# Mutating a minibinder against an ASCH domain protein

The target was an ASCH domain-containing protein from Sphingomonadales.

Target sequence: MADRLLAFVLGGSKRATCWSVADGQQTQLGKKMVVLDGFGKPRAVVETVELEQRRFCDVDWQFALDEGEGDRALEDWRRGHQNYFARNGGFDPEMMLWCERFRLVEVIGD

Starting minibinder: MRFKPLEVLSIALRAGRFEFLVRGEDGRLYAVRLAGRSSSARPSVEEDARAIEGFIERLARSGEFSDAEIEELRRQVREALERAR

Backbone model:
Amino acid sequence: MADRLLAFVLGGSKRATCWSVADGQQTQLGKKMVVLDGFGKPRAVVETVELEQRRFCDVDWQFALDEGEGDRALEDWRRGHQNYFARNGGFDPEMMLWCERFRLVEVIGD
Amino acid sequence: MRFKPLEVLSIALRAGRFEFLVRGEDGRLYAVRLAGRSSSARPSVEEDARAIEGFIERLARSGEFSDAEIEELRRQVREALERAR
Repeated sequence: MADRLLAFVLGGSKRATCWSVADGQQTQLGKKMVVLDGFGKPRAVVETVELEQRRFCDVDWQFALDEGEGDRALEDWRRGHQNYFARNGGFDPEMMLWCERFRLVEVIGD
Repeated sequence: MRFKPLEVLSIALRAGRFEFLVRGEDGRLYAVRLAGRSSSARPSVEEDARAIEGFIERLARSGEFSDAEIEELRRQVREALERAR
């Protein structure tokens, strides 16, 4: 969940994310964001460093690896995301995704 | 770094996700969001709401916000959830 995804970000294995273009642009290059864990505690500052649109079918393995969610092959990434999009607004292999890479700027202590 | 909000300028619900705009003690503006932006494992609205309530509770304990300010933030979150349907 949010805590699991945050742990991947803090560990450096998750540095990308994507969402349907139909949901709108949710960030911009250079935007810094404070990320909360599942209890509302601020844990990290991240910054958007790449943002582009790709068709679902054009997403490559390097991006899937950078999303850092444990997929072992591009087909695993595709299957999981197809299931997600089918449950959330519909799936089309040519649907456009916002594809973001971000960097961990700082860990918030406390 | 140390992140201590001194002021909440707005709360928005955008594409099913809450975003607070806050001013920190360093004078900077920050967008504050939950970490759950995985398209394969997006948290539910209820999970988001729980974490957002946790963030508001942290603001309440910080000593920088009055009880009235905190109740207004809780009201705004509640209204945004009701509008989101």

All structures were computed, as was each verdict on whether a mutation helped, hurt or preserved binding; nothing was measured.

## Step 1: M1L/P43K/R58K

M1L/P43K/R58K was predicted to impair binding severely, so the starting design remained the template, the best design so far on which each step was built. The binder's Met1 had rested against target Val45, Glu106 and Ile108, its helical Arg58 lay against target Lys41, and its loop residue Pro43 had no lasting contact. The variant could not be placed reliably. Losing a proline can loosen a loop, but the effects of these mutations could not be separated.

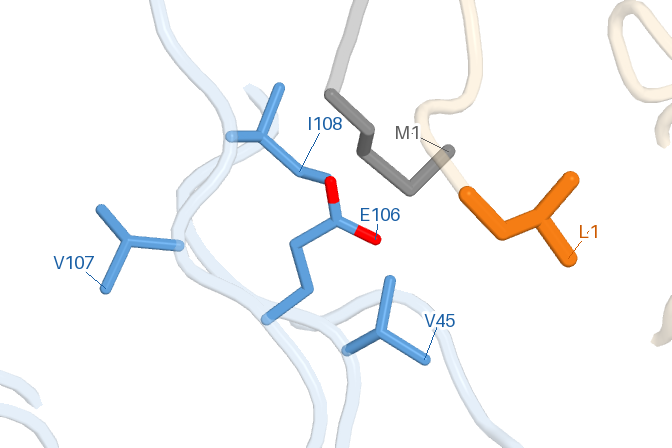
M1L overlaid on the template's pose near target Val45, Glu106, Val107 and Ile108, with the old side chain gray, the new one orange and target residues blue. Here and below, any dashes link polar atoms that lie close in one sampled model; the description keeps to bonds found in a majority of the models.

## Step 2: S40T

S40T came out ahead in the prediction and became the template. In this binder loop, Ser40 had hydrogen-bonded to target Glu69, whereas Thr40 settled against His81 on a target helix. The neighboring binder Ser39 gained contact with target Cys18 and a hydrogen bond to Glu67. Threonine keeps the hydroxyl while adding a methyl group and restricting the backbone, which may have seated the loop better.

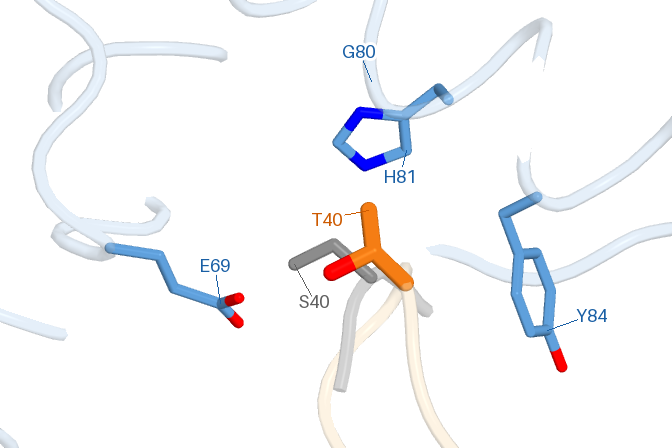
S40T with target Glu69, Gly80, His81 and Tyr84.

## Step 3: A15V/R17K/A41M

With A15V/R17K/A41M, the design was much less likely to bind, by the model, and the template stayed. The binder's loop residues Ala15 and Ala41 had touched target Asp23 and Met1, respectively, while its strand residue Arg17 hydrogen-bonded to target Gln26. No trustworthy complex emerged. Crowding at either alanine site or loss of the arginine's reach could have been responsible.

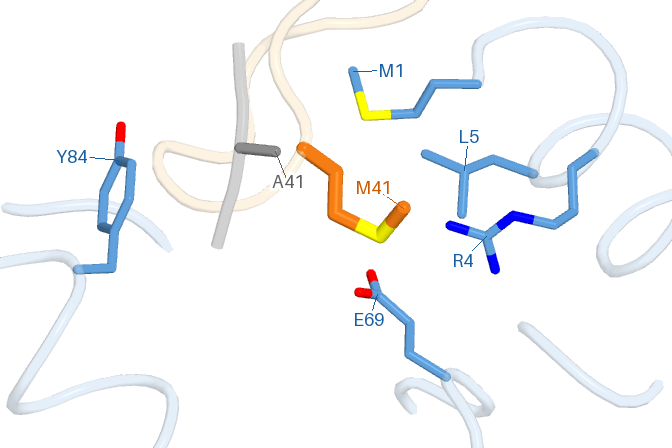
A41M superimposed on the template's pose, near target Met1, Arg4, Leu5, Glu69 and Tyr84.

## Step 4: E47M/R50K/A51T

E47M/R50K/A51T fell far behind in the prediction and was dropped. All three positions lay in the binder's first helix, where Glu47 had grazed target Met1 and Gly38, Arg50 leaned on target Phe39, and Ala51 sat against target Gly38. An alanine facing a glycine usually leaves little room, so threonine may have been too bulky. With the variant's position uncertain and the mutations combined, that remained a guess.

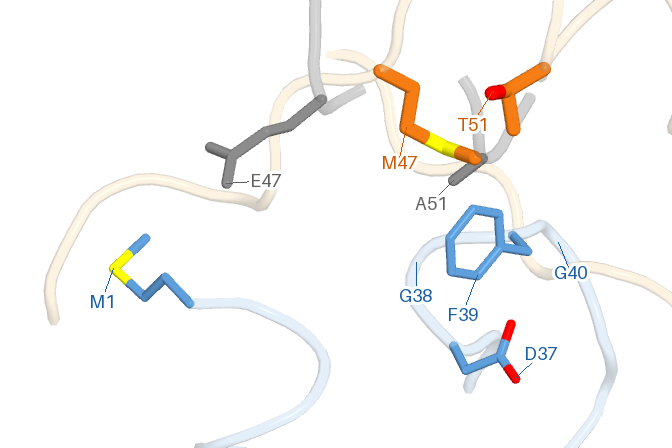
A51T and E47M overlaid on the template's pose beside target Met1, Asp37, Gly38, Phe39 and Gly40.

## Step 5: R14I/R28E/I52F

R14I/R28E/I52F was predicted to improve binding, and all three mutations were carried forward. None of the replaced binder residues had held a steady contact. Now Phe52 reached from the helix to target Leu36, Ile14 on the first strand brushed target Gln26, and Glu28 on the third strand remained unengaged.

Elsewhere, binder Leu34 met target Ala2 and the backbone of binder Arg37 hydrogen-bonded to target Lys14 and Thr17, although binder Arg50 left target Phe39. Covering a hydrophobic leucine with a larger aromatic side chain was a plausible source of the gain, but I52F was not tested alone.

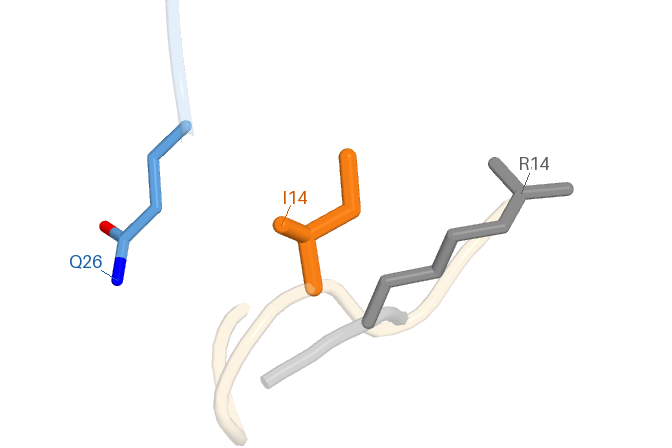
R14I beside target Gln26.

## Step 6: M1D

M1D left predicted binding about the same and was not adopted. The binder's N-terminal methionine had contacted target Val45 and Glu106, with backbone hydrogen bonds to Glu106 and Gly109. Aspartate gave these up and put its negative charge near that of Glu106. Binder Arg37 also traded target Lys14 and Thr17 for Met1, while the backbone of binder Ser39 bonded to target Glu69. The tolerance suggested that the terminal contacts contributed little, as is common at flexible chain ends.

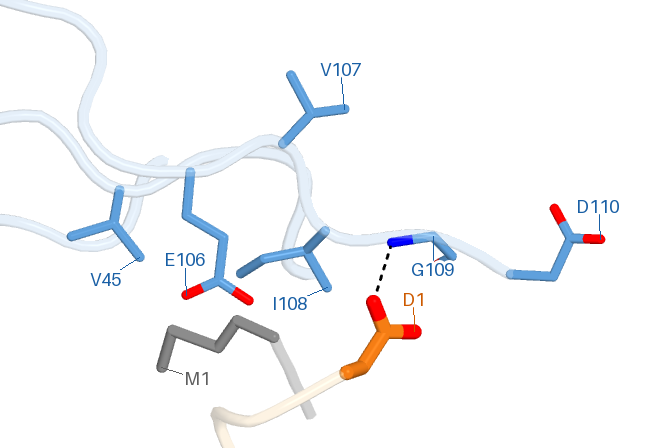
M1D with target Val45 and the stretch from Glu106 to Asp110.

## Step 7: E19M/D26S/L34V

E19M/D26S/L34V made the design more likely to bind, by the model, and gave the new template. On the binder's second strand, Glu19 had formed a salt bridge with target Lys31, whereas Met19 only skimmed target Gln26. On the third strand, Leu34 had touched target Ala2, and Val34 lay against Leu36 instead. Binder loop position 26 had no persistent contact either way.

Binder Glu28 gained a salt bridge to target Lys32, binder Tyr30 met that same lysine, and binder Ala15 met target Asp23. Binder Arg33 lost its bond to the backbone of target Gln26 but no longer sat near the like charge of Lys31, and binder Met1 lost its backbone bond to target Glu106. Valine's preference for strands and the better charge arrangement may both have helped, though no single mutation could be credited.

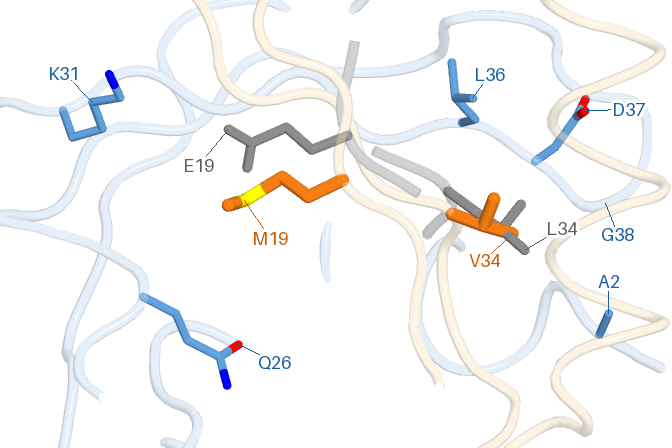
L34V and E19M with target Ala2, Gln26, Lys31 and Leu36.

## Step 8: R33I

R33I came out behind in the prediction and was set aside. Binder Arg33, on the strand paired with the target, had hydrogen-bonded to target Gln26 and lain along Met33. Isoleucine kept the backbone bonds to target Val34 and Leu36, but its side chain met Val35 instead. Binder Ala31 also lost target Met33, and binder Ser39 lost its bonds to target Glu69. Arginine's long stem and polar tip apparently suited this mixed surface better than a short, branched hydrocarbon.

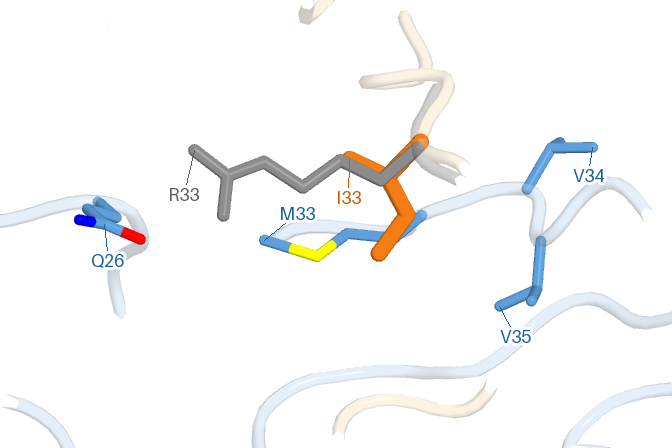
R33I among target Gln26, Met33, Val34 and Val35.

## Step 9: R37K

R37K was predicted to impair binding, so the template kept arginine. This binder loop residue had only glancing contact with target Met1, Ala2, Arg4 and Leu5, and lysine was similarly loose against Leu5 and Glu69. Those contacts did not explain the result. The cost may have been indirect, since binder Ser39 lost a hydrogen bond to target Glu69 and binder Thr40 came off target Tyr84.

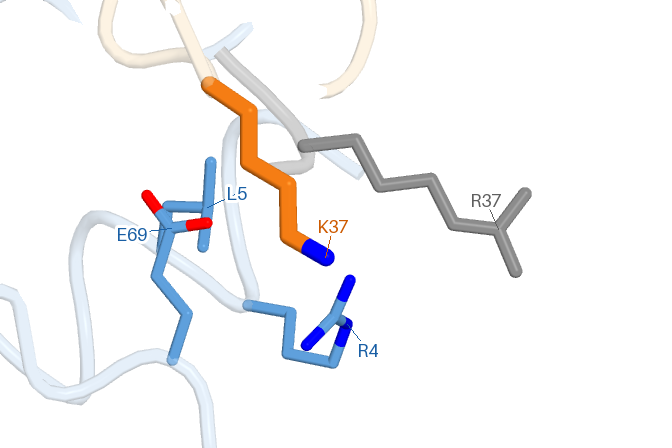
R37K near target Arg4, Leu5 and Glu69, with the old binder overlaid on the new pose.

## Step 10: Y30K/R33I/R37K

By the model, Y30K/R33I/R37K was far less likely to bind, and it was discarded. The binder found no convincing position on the target. R33I and R37K had each been unfavorable alone, and Y30K additionally removed a third-strand ring that had covered target Lys32, Val34 and Val45. This step could not show how the cost was divided.

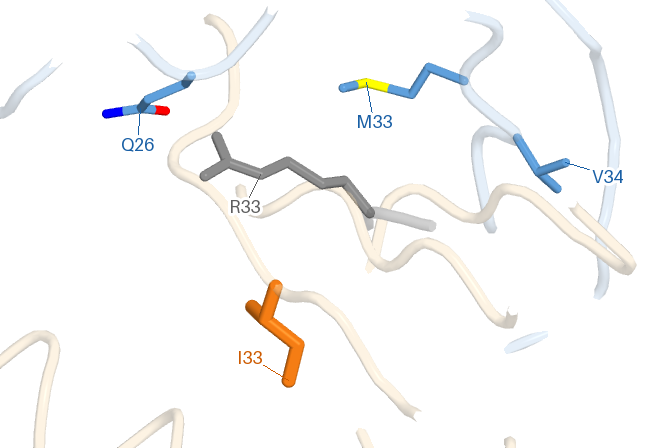
R33I superimposed on the template's pose by target Gln26, Met33 and Val34.

## Step 11: F55L

F55L came out far behind the template in the prediction and was rejected. From the binder's helix, Phe55 had spanned target Leu36, Gly40 and Pro42. Leucine reached only Leu36, and binder Tyr30 lost touch with target Val45. Hydrophobicity alone seemed insufficient here: the broad, flat ring probably served to cover both the target strand and the adjoining glycine and proline loop.

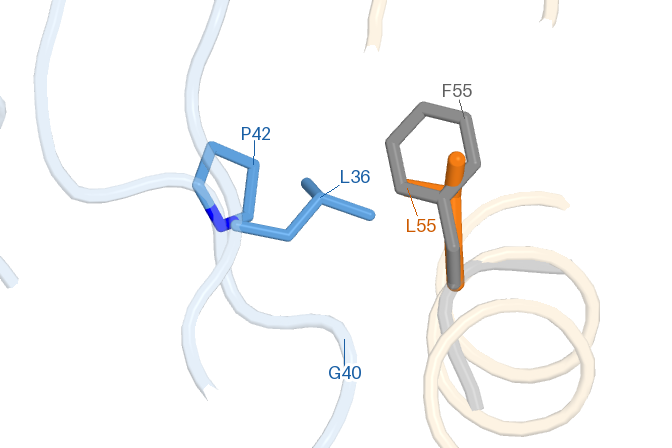
F55L facing target Leu36, Gly40 and Pro42.

## Step 12: I11V/A15G/R33I

I11V/A15G/R33I was predicted to impair binding greatly, leaving the template unchanged. Binder strand position 11 had no stable contact before or after, while Gly15 lost alanine's contact with target Asp23. Binder Ile33 kept the backbone pairing and touched target Met33 and Val35, but again lacked the bond to Gln26. The drop exceeded that of R33I alone, suggesting an added cost from a more flexible glycine loop, altered packing within the binder at position 11, or both.

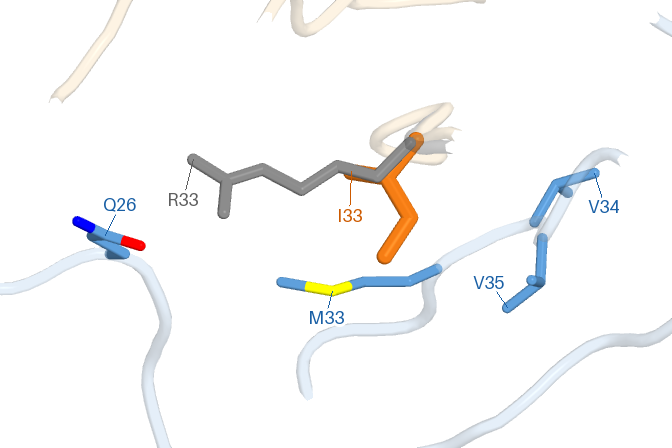
R33I in the triple mutant, with target Gln26, Met33, Val34 and Val35.

## Step 13: Y30K/F55L/R58Y

The prediction put Y30K/F55L/R58Y far behind, and it was not kept. In the template, Tyr30 and Phe55 had covered the hydrophobic surface around target Val34 and Leu36, with binder Arg58 against target Lys41. The variant's placement was too uncertain for its contacts to be read. F55L had been very costly alone, so this result said little about the other mutations.

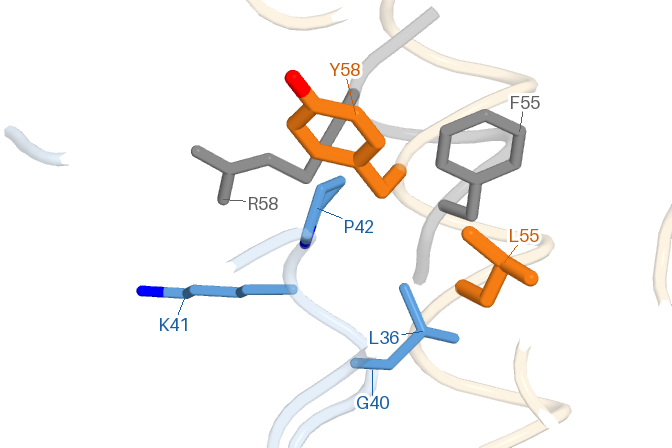
F55L and R58Y with target Leu36, Gly40, Lys41 and Pro42.

## Step 14: A15G/Y30R/V34I

A15G/Y30R/V34I was much less likely to bind, by the model, and the template stood. The mutations altered binder Ala15 against target Asp23, binder Tyr30 over target Lys32, Val34 and Val45, and binder Val34 against target Leu36. No dependable complex was obtained. An arginine beside a target lysine and valines looked chemically unfavorable, though the glycine or bulkier isoleucine could also have contributed.

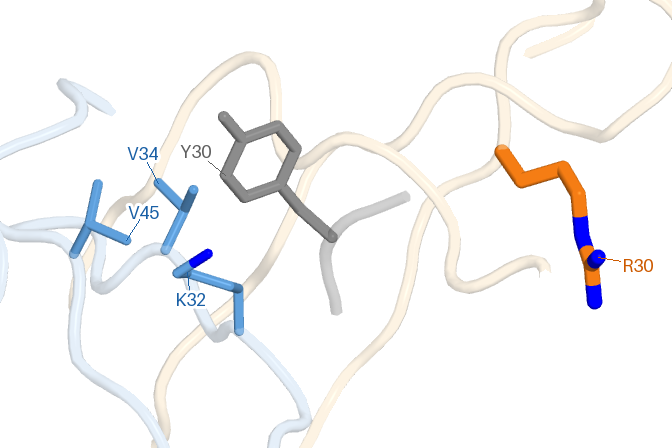
Y30R overlaid on the template's pose near target Lys32, Val34 and Val45.

## Step 15: Y30K

Y30K alone was predicted to impair binding sharply and was dropped. Without the binder's Tyr30, the model could not settle on a bound arrangement. The ring had probably shielded target Val34 and Val45 and the hydrocarbon stem of Lys32, whereas lysine offered less surface and a like charge. This mutation could have been enough to account for steps 10 and 13, and the same reasoning fitted arginine in step 14.

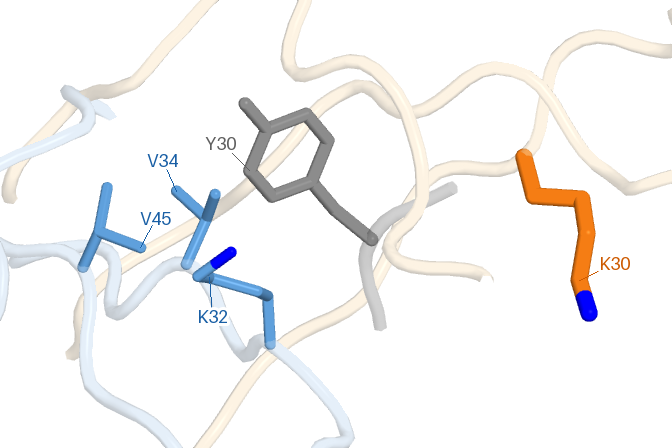
Y30K superimposed on the template's pose at target Lys32, Val34 and Val45.

## Step 16: F3I

With F3I, the design came out far behind in the prediction, so phenylalanine stayed. In the binder's N-terminal loop, Phe3 had bridged target Val34, Pro42 and Ile108. Isoleucine retained only Pro42, and farther away binder Ser39 lost a hydrogen bond to target Glu69. As at binder position 55, a smaller aliphatic side chain seemed unable to fill a site that a ring had spanned.

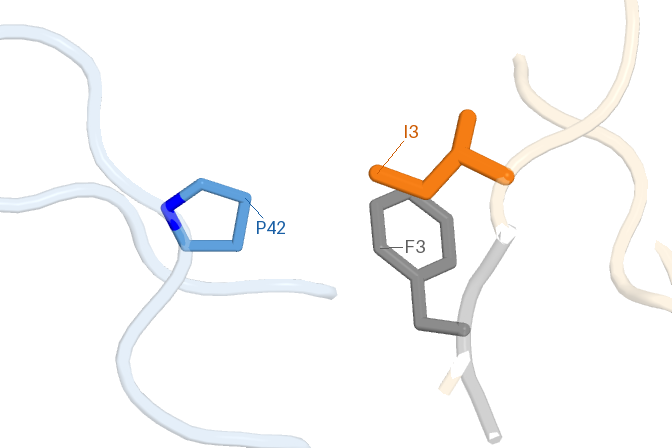
F3I beside target Pro42, with the old binder overlaid on the new pose.

## Step 17: R58Y

R58Y came out roughly level in the prediction, and the template was retained. On the binder's helix, Arg58 had lain against target Lys41, while tyrosine touched Pro42 instead. Binder Phe3 gained a backbone bond to target Glu106, but binder Ile14 and Ala51 lost target Gln26 and Gly38, respectively. The changes may have balanced out, and R58Y looked an unlikely cause of the drop in step 13.

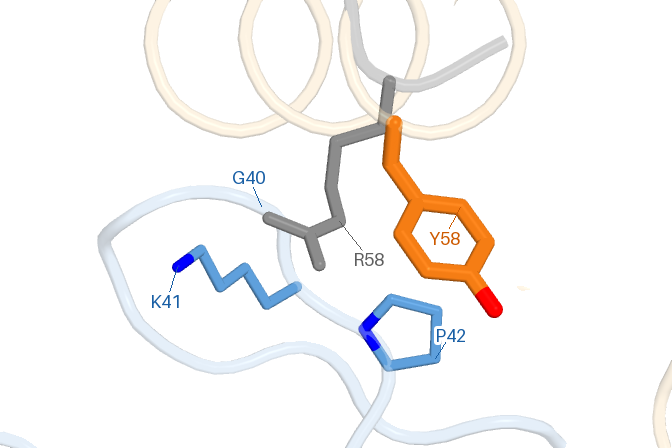
R58Y next to target Gly40, Lys41 and Pro42.

## Step 18: A31E

A31E made the design less likely to bind, by the model, and was not carried forward. On the binder's pairing strand, Ala31 had nestled against target Met33. Glutamate preserved the backbone bonds to target Lys32 and Val34 and formed a salt bridge with Lys31, but neither it nor binder Arg33 contacted Met33 any longer. A surface salt bridge competes with water, and this one probably did not repay the lost nonpolar contact.

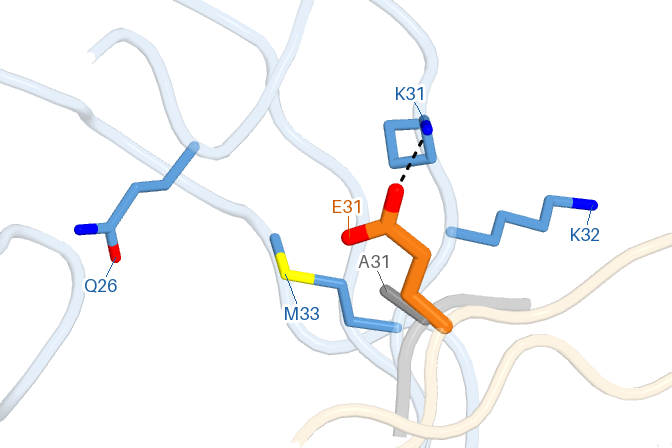
A31E with target Gln26, Lys31, Lys32 and Met33.

## Step 19: F55H

F55H was predicted to impair binding heavily and was rejected. Binder Phe55 had covered target Leu36, Gly40 and Pro42, and the histidine variant could not be positioned with any certainty. Histidine is aromatic but smaller and more polar. Together with F55L, this suggested that the site needed both the size and the nonpolar face of phenylalanine.

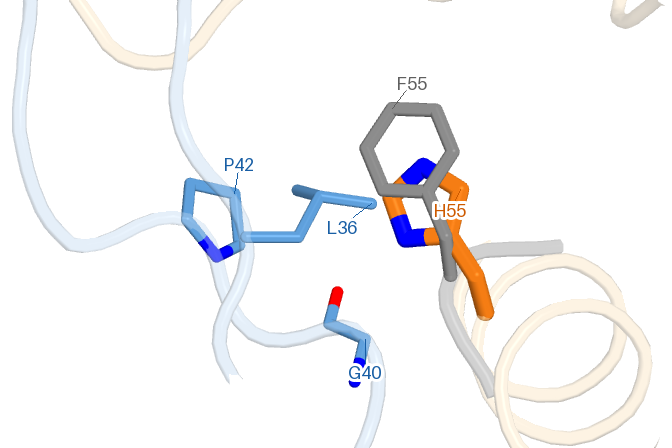
F55H overlaid on the template's pose against target Leu36, Gly40 and Pro42.

## The final design and what the target wants

The best design was the template from step 7, carrying R14I/E19M/D26S/R28E/L34V/S40T/I52F. It came out far ahead of the start in the prediction, with a confidently modelled interface.

Final sequence: MRFKPLEVLSIALIAGRFMFLVRGESGELYAVRVAGRSSTARPSVEEDARAFEGFIERLARSGEFSDAEIEELRRQVREALERAR

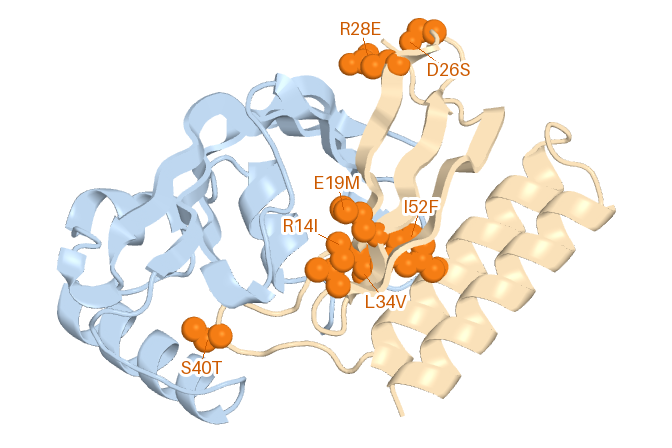
The final complex, with the target pale blue, the binder pale orange and side chains that differ from the start as orange spheres.

The predictions favored a binder that paired its backbone, at positions 31, 33 and 35, with target Lys32, Val34 and Leu36, then covered the adjacent hydrophobic surface with large rings. Binder Phe3, Tyr30 and Phe55 had the clearest support, since single replacements at each were very costly. Binder Val34 and Phe52 against target Leu36, and binder Glu28 opposite target Lys32, fitted this picture but arrived only in combinations.

Over target Met33, the model preferred the binder's small Ala31 and long Arg33, which also reached target Gln26. In the following binder loop it favored Arg37 and Thr40, with the threonine against target Gly80, His81 and Tyr84 and binder Ser39 hydrogen-bonded to target Glu69 and His81. Binder positions 1 and 58 each tolerated a very different residue. The predictions argued against shrinking the aromatic anchors, putting positive charge at binder position 30 or a polar ring at 55, and giving up contact with target Met33 for a salt bridge.